The starting design is an antibody Fv that sits against a largely helical face of its target, prohead protease.

Target sequence: MNLLNKLILETLTPLGVPVGFQKYSGQALTYITFHEYLQTGEEFEDDGEAFTGHYIQVDVWSKSDYSTLVAGIKQALKNAGFNRLDEADLYEPDTALYHKGIKFYYLEPKEV

Starting design: VH: EVQLQQSGPELVKPGASVKMSCKASGYNVTYDFVHWVKQKPGQGLEWIGYIYAYIDFIKYNEKFKGKATLTSDKSSSTAYMELSSLTSEDSAVYYCARLWDRSYWGQGTLVTVSA VL: DIVMTQSPATLSVTPGDRVSLSCRASQSVDEFLHWYRQKSHESPRLLIKYATTLASGIPSRFSGSGSGSDFTLSINSVEPEDVGVYYCQNFGNGIATFGSGTKLEIK

Co-folded model of the target and the binder:
């Protein structure tokens, strides 16, 4: 598991619901999953800073009101250095479930 | 730069309660996780719990349930910890902190329980 | 519950020495292990995050290694300012746990 995924896990775990990378296999009625859907190179200079852009989707799954949890996720990731891009209500036809998908961007500086 | 400022030292009698504060300059501390940590003189660090007031979530170390109570006030950007039924075992420095990535610690509040 | 055991409890060294401090978890914590240093009369300060990543502003003489249950903090050339107590810390399942601490002294 890469360093960014560890940061996301530790940032979201204090919210008090299960958090899974890509999937959740437990029995909780409310849970969070996340995955990276795009990674970009932002700069390549020998003497300059080099950055990696990470595009992350965070999904909140619940059968009850999740608006408070969504707000908490946004704030926690903002404090950890993520920029929120957009969000959408998503429908999964196979399970007939609704959930909230939130997209974030994280600019990772090259480590020395 | 973010700084966590804690209330001053407390000298208290056994059986009493004490409430201490933790306030960030430059941001509202209730929008982040505020951890509380105990350190008895000459001893190590012991985690008490955290509060995330933005969604009203609190987690306690089981050892401190019933001893410590975490609260906050969004309008004053302040997190609080109250210790009840004080004994000499509660004499310690108590820190508020943001842990691991981008870590910040308050200067600590000394609590002395003396007959 | 995870127990974090640090060894040695106290380490007395000469400036310039290479030192290694051990932290052992009672069960695997993957890479979710962080190191702090507490100087006398000061609050702790983060040194290493996620077992191996140097925190911002920390000198390169500090390094971390390990994963799972056995972790090491190394100082490749100890300086007098490095005196203090070093703590490892894990966060998992909503619980933070600190190690027992290693006191570093200069002879």
């Amino acid at each position: 598991m890469n360093l960014l995924n560890k940061l996301i896990l530790e940032t979201l775990t204090p919210l008090g619901v299960p958090v899974g990378f890509q999937k959740y296999s437990g029995q909780a009625l409310t849970y969070i999953t996340f995955h990276e859907y795009l990674q970009t190179g932002e700069e390549f200079e020998d003497d300059g800073e080099a950055f990696t852009g990470h595009y992350i989707q965070v999904d909140v799954w619940s059968k009850s009101d999740y608006s408070t949890l969504v707000a908490g996720i946004k704030q926690a990731l903002k404090n950890a250095g993520f920029n929120r891009l957009d969000e959408a209500d998503l429908y999964e036809p196979d399970t007939a479930l609704y959930h909230k998908g939130i997209k974030f961007y994280y600019l990772e500086p090259k480590e020395v | 730069e973010v700084q966590l400022q804690q209330s001053g030292p407390e000298l208290v009698k056994p059986g009493a309660s004490v409430k201490m504060s933790c306030k960030a300059s430059g941001y509202n501390v209730t929008y982040d996780f505020v951890h509380w940590v105990k350190q008895k003189p000459g001893q190590g660090l012991e985690w008490i719990g955290y509060i995330y007031a933005y969604i009203d979530f609190i987690k306690y170390n089981e050892k401190f349930k019933g001893k410590a109570t975490l609260t906050s006030d969004k309008s004053s950007s302040t997190a609080y910890m109250e210790l009840s039924s004080l004994t000499s075992e509660d004499s310690a420095v108590y820190y508020c902190a943001r842990l691991w990535d981008r870590s910040y610690w308050g200067q600590g509040t000394l609590v002395t329980v003396s007959a | 519950d995870i127990v974090m055991t640090q060894s040695p409890a106290t380490l007395s060294v000469t400036p310039g020495d290479r030192v290694s401090l051990s932290c052992r978890a009672s069960q695997s914590v993957d890479e979710f292990l962080h190191w702090y240093r507490q100087k006398s009369h000061e609050s702790p300060r983060l040194l290493i995050k996620y077992a191996t990543t140097l925190a911002s502003g920390i000198p390169s003489r500090f390094s971390g290694s390990g994963s799972g249950s056995d972790f090491t903090l190394s100082i490749n050339s100890v300086e007098p300012e490095d005196v203090g107590v070093y703590y490892c810390q894990n966060f998992g399942n909503g619980i933070a746990t600190f190690g027992s601490g290693t006191k570093l002294e200069i002879k």

Residues are numbered sequentially along each chain. The heavy-chain loops cover target P14 and L15 and the stretch from T68 to N79, while the light-chain loops lie along target L3 to P14. The structures and binding effects described here are all computed predictions, not measurements. Each design is compared with the baseline, the best one so far.

What does heavy-chain Y54R do, given that this CDR-H2 tyrosine rests against target A71 and Q75? The edit is predicted to weaken binding sharply, and no reliable pose emerges. A flexible, charged arginine probably cannot replace the flat ring lying on this helix.

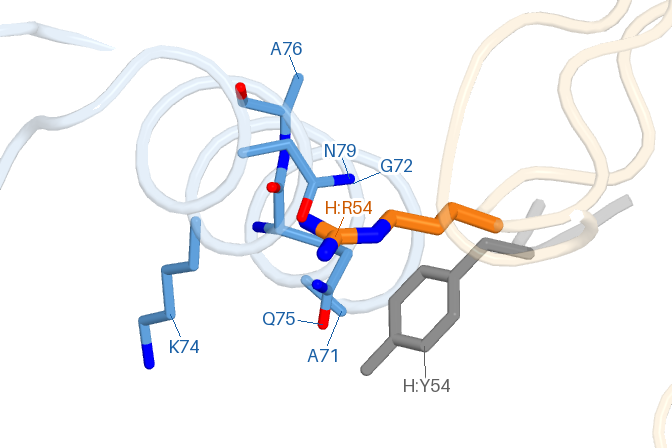
Heavy-chain Y54R overlaid on the baseline pose near target A71, G72 and Q75, with the old side chain gray, the new one orange and target residues blue. In every panel, a dashed line is a polar contact in that particular model; some don't hold up in repeat predictions, and the text doesn't count them.

Light-chain Y50, in CDR-L2, lies across target L3, K6 and E10. How does Y50N fare? This design is predicted to bind more weakly. The antibody adopts a different pose, in which the asparagine only grazes target S64 and Y66. A small amide seems unable to span the helix as the ring does.

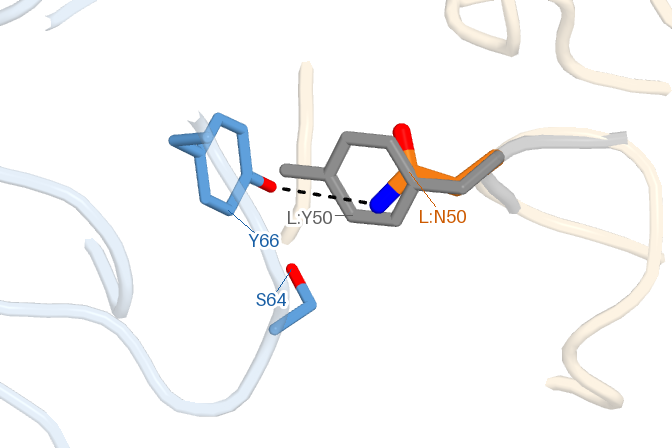
Light-chain Y50N beside target S64 and Y66, with the two binders superimposed.

Does light-chain D30S matter, when this CDR-L1 aspartate has no lasting contact with the target? It is predicted to diminish binding greatly, leaving the placement uncertain. Direct contacts do not explain this, though the aspartate may support the loop's shape or contribute useful negative charge.

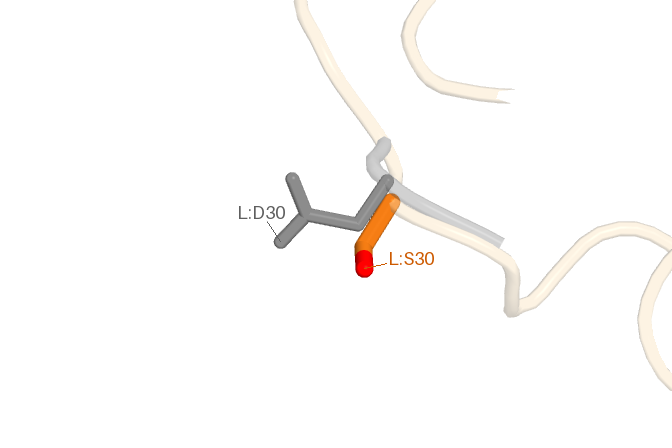
Light-chain D30S overlaid on the baseline pose, with no target residue close enough to draw.

What if heavy-chain Y54K puts lysine where the ring meets target A71 and Q75? Binding is predicted to weaken severely, again without a dependable pose. Lysine, like arginine, brings positive charge and lacks an aromatic ring, and either feature could be responsible.

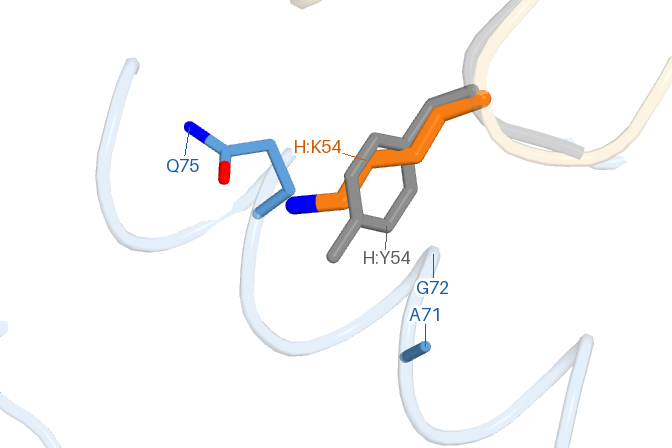
Heavy-chain Y54K overlaid on the baseline pose near target A71, G72 and Q75.

Heavy-chain I55, in CDR-H2, touches target T68. What follows from shortening it by one carbon with I55V? The edit is predicted to weaken binding, and the complex has no well-defined arrangement. Valine keeps the branch near the backbone but may not reach far enough to fill the space.

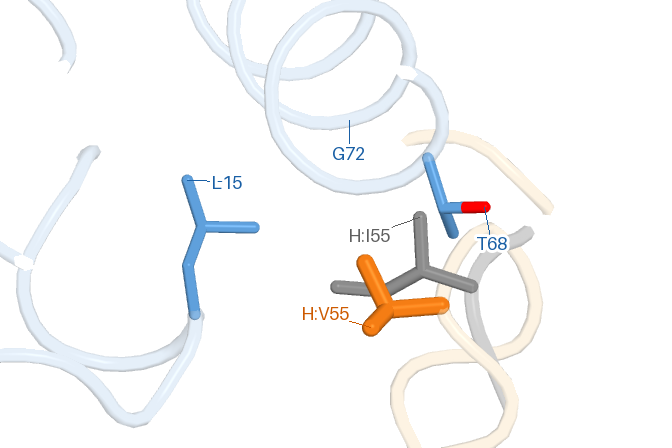
Heavy-chain I55V overlaid on the baseline pose near target L15, T68 and G72.

How does heavy-chain Y50H affect a CDR-H2 tyrosine that both presses on target P14 and hydrogen-bonds to its backbone? The design is predicted to bind far more weakly and cannot be placed with confidence. Histidine is shorter and more polar, so it probably reproduces neither the hydroxyl's reach nor the nonpolar contact with proline.

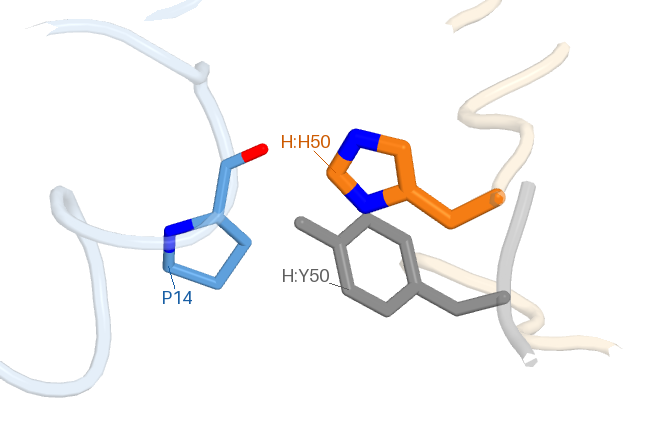
Heavy-chain Y50H next to target P14.

Heavy-chain Y52, also in CDR-H2, nestles against target L15 and G72 and hydrogen-bonds to the backbone of G72 and A76. What is the effect of Y52A? A large loss of binding is predicted, with no trustworthy pose. Alanine removes ring and hydroxyl together, presumably leaving a gap between the two target helices.

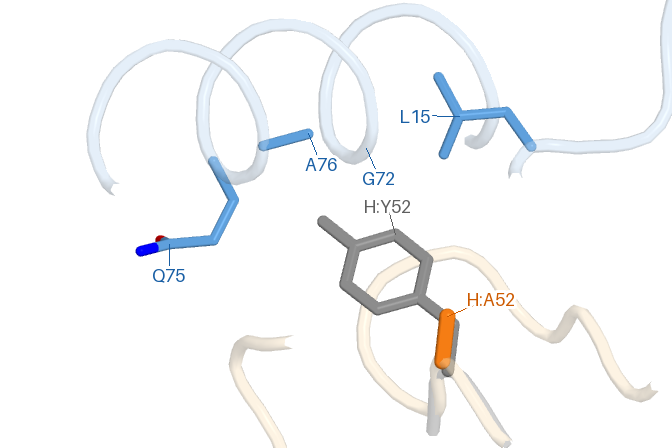
Heavy-chain Y52A overlaid on the baseline pose near target L15, G72, Q75 and A76.

What happens when heavy-chain I55L changes the branching, but not the size, of the residue touching target T68? This edit is predicted to diminish binding greatly, and the pose is unresolved. Taken with valine, it suggests that the site depends on isoleucine's particular shape as well as its nonpolar character.

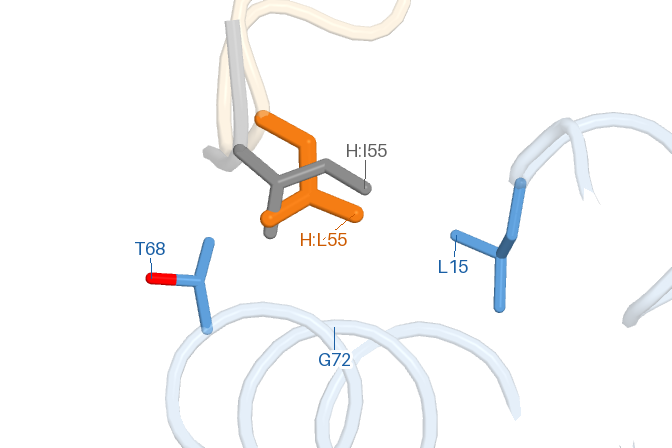
Heavy-chain I55L among target L15, T68 and G72.

Light-chain E31, in CDR-L1, lies against target K6 and forms a salt bridge with it. What does E31D do? It is predicted to strengthen binding greatly, and this design becomes the baseline. Aspartate keeps both interactions, while heavy-chain R102 loses a hydrogen bond to the backbone of target N79. The contacts alone do not account for the gain, but a shorter acid may hold the same charge pair with less flexibility to give up.

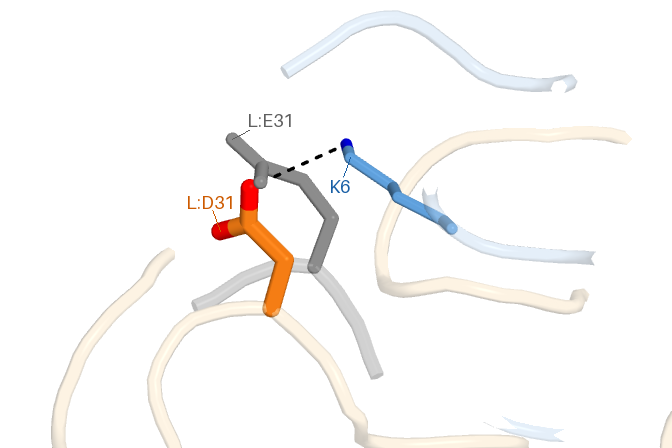
Light-chain E31D beside target K6.

In this baseline, heavy-chain R102 of CDR-H3 touches target A80 and hydrogen-bonds to its backbone. What comes of reversing its charge with R102D? The design is predicted to bind much more weakly, with no convincing pose. Aspartate is short and cannot donate that hydrogen bond, and its charge may be unwelcome near the carbonyls at the helix end.

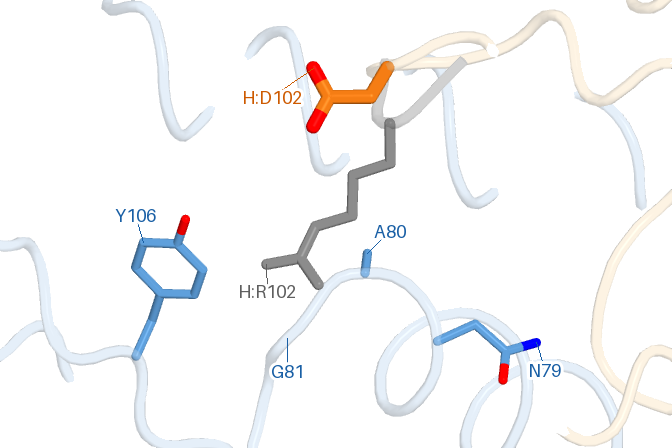
Heavy-chain R102D overlaid on the baseline pose near target N79, A80 and G81.

Heavy-chain Y31, in CDR-H1, leans on target Q75 while its own backbone hydrogen-bonds to target N79. What changes when Y31F removes the hydroxyl? Predicted binding is about the same, so the edit is not kept. Both interactions survive, suggesting that the hydroxyl adds little. Elsewhere, light-chain T53 loses a contact with target L3.

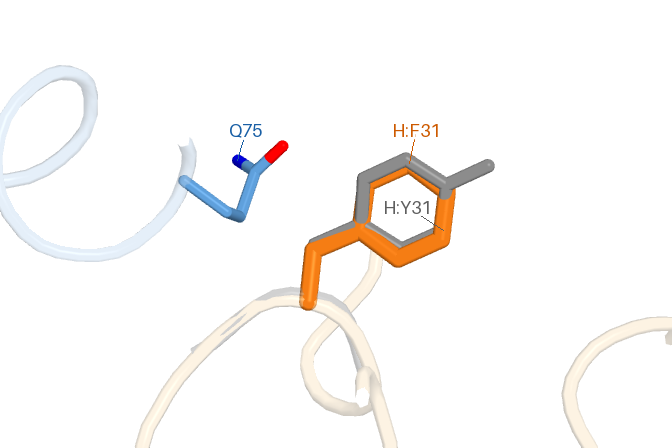
Heavy-chain Y31F beside target Q75.

How does light-chain F32L play out, where the CDR-L1 ring covers target K6, L9 and E10? It is predicted to leave binding essentially unchanged, and the baseline stands. Leucine still meets K6 and E10 but no longer reaches L9. A smaller nonpolar side chain appears sufficient here.

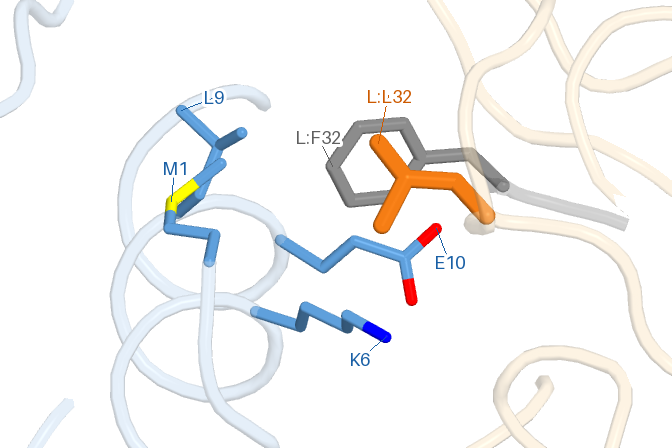
Light-chain F32L near target K6, L9 and E10.

What does heavy-chain Y50I make of the tyrosine's packing and backbone hydrogen bond at target P14? The edit is predicted to weaken binding. Isoleucine still touches P14, and heavy-chain F57 now does too, but the hydrogen bond is gone. Along with histidine, this suggests that the site favors nonpolar surface combined with a far-reaching hydroxyl.

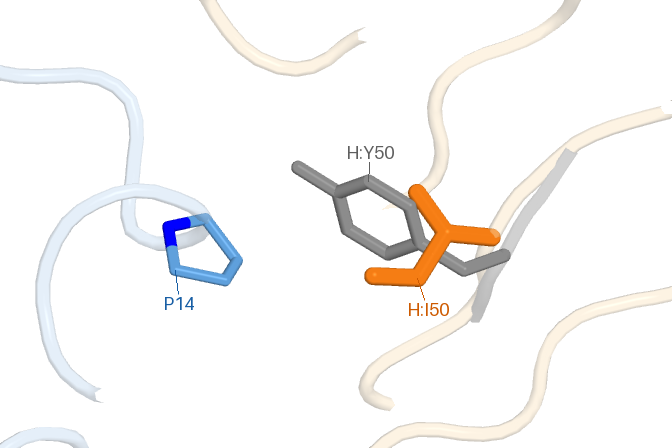
Heavy-chain Y50I next to target P14.

Heavy-chain Y54Q sets a neutral amide where tyrosine meets target A71 and Q75. What is the result? Binding is predicted to diminish steeply, and no pose is credible. Since an uncharged residue fares as poorly as arginine and lysine, loss of the ring is the simplest explanation for all three.

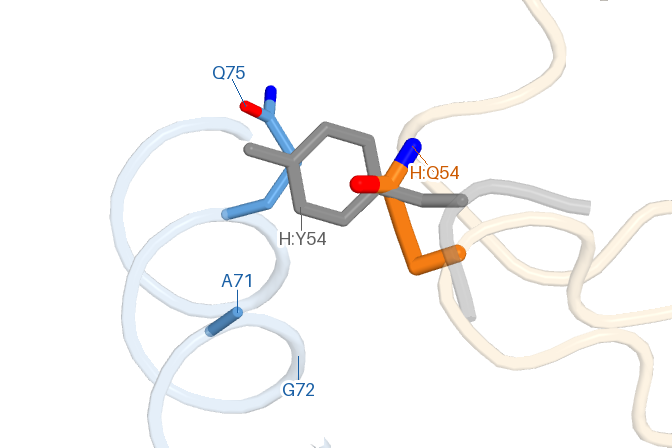
Heavy-chain Y54Q overlaid on the baseline pose near target A71, G72 and Q75.

Heavy-chain F57, in CDR-H2, starts out on target L15 but touches G16 in the current baseline. Where does F57I lead? This design is predicted to bind more tightly and becomes the baseline, carrying light-chain E31D with it. Isoleucine sits on L15, and heavy-chain Y54 gains contact with target G72. The compact branched side chain may fit the leucine better and let the loop settle closer.

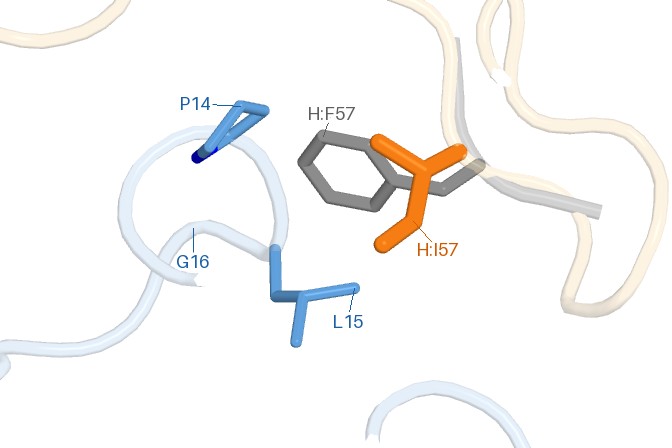
Heavy-chain F57I near target P14, L15 and G16.

What about heavy-chain Y52Q, which offers an amide in place of the tyrosine touching target L15 and G72 and bonding to the backbone of G72 and A76? It is predicted to weaken binding drastically. Glutamine makes no persistent contact, heavy-chain D32 loses a hydrogen bond to target N79, and heavy-chain Y54 comes away from G72. As with alanine, the result points to tyrosine as an anchor, one that may also position its neighbors.

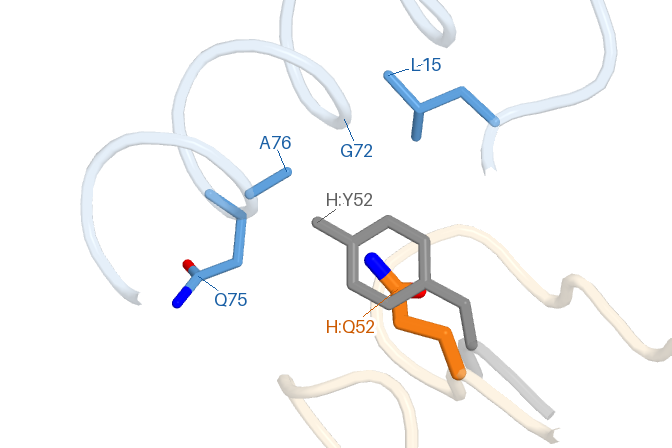
Heavy-chain Y52Q near target L15, G72, Q75 and A76.

Light-chain T53, in CDR-L2, touches target L3. What is the consequence of removing its methyl group with T53S? The design is predicted to bind about as tightly as the baseline and is not adopted. Serine maintains the contact, so the methyl probably contributes little.

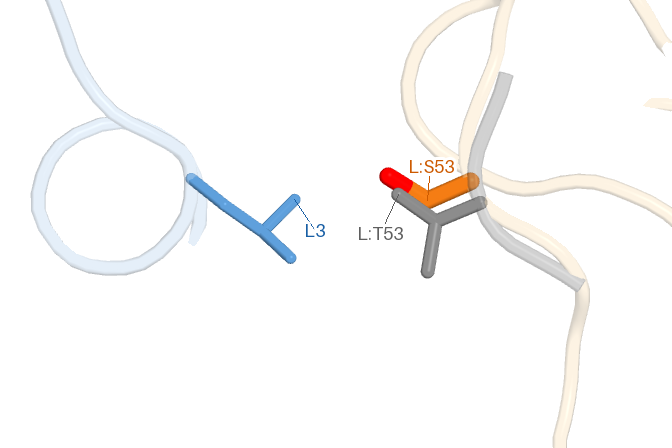
Light-chain T53S beside target L3.

How does heavy-chain Y31L affect the residue that rests on target Q75 and bonds to N79 through its own backbone? No appreciable change in binding is predicted, and tyrosine stays. Leucine preserves both interactions, as phenylalanine does, which fits a hydrogen bond that needs no particular side chain and a contact that needs no ring.

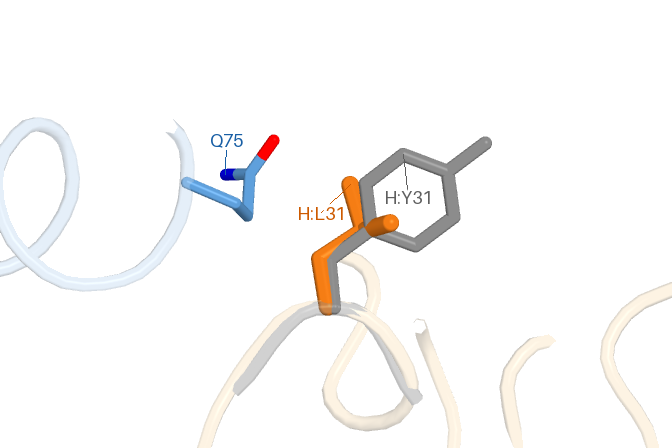
Heavy-chain Y31L beside target Q75.

The best design overall carries light-chain E31D + heavy-chain F57I. It is predicted to bind far more tightly than the starting design, and its interface is modelled with confidence.

Final design: VH: EVQLQQSGPELVKPGASVKMSCKASGYNVTYDFVHWVKQKPGQGLEWIGYIYAYIDIIKYNEKFKGKATLTSDKSSSTAYMELSSLTSEDSAVYYCARLWDRSYWGQGTLVTVSA VL: DIVMTQSPATLSVTPGDRVSLSCRASQSVDDFLHWYRQKSHESPRLLIKYATTLASGIPSRFSGSGSGSDFTLSINSVEPEDVGVYYCQNFGNGIATFGSGTKLEIK

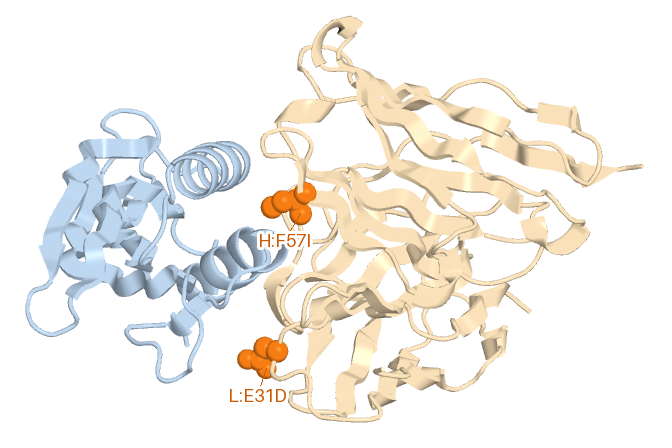
The final complex, with the target pale blue, the binder pale orange and side chains that differ from the start as orange spheres.

The predictions favor a closely fitted CDR-H2 against this target. Heavy-chain positions 50 and 52 do best with tyrosines, which pack around target P14 and L15 while hydrogen-bonding to the target backbone. Heavy-chain 54 favors its aromatic ring over target A71, G72 and Q75. Isoleucine is preferred at heavy-chain 55, against target T68 and G72, and at 57, against L15. Heavy-chain 102 favors arginine over aspartate beside target A80.

On the light chain, the predictions favor a short acid at 31 paired with target K6, tyrosine at 50 along the first target helix, and aspartate at 30 despite its lack of steady contact. Heavy-chain 31 and light-chain 32 accept leucine in place of a ring, and light-chain 53 accepts serine. Heavy-chain D32, F33, W100 and D101 and light-chain H34 and F91 also contact the target, but their preferences are untested.

The changes to avoid, by these predictions, are small, polar or charged replacements for the CDR-H2 and CDR-L2 tyrosines, loss of the hydrogen bond at heavy-chain 50, reshaping of heavy-chain I55 and charge reversal at heavy-chain 102.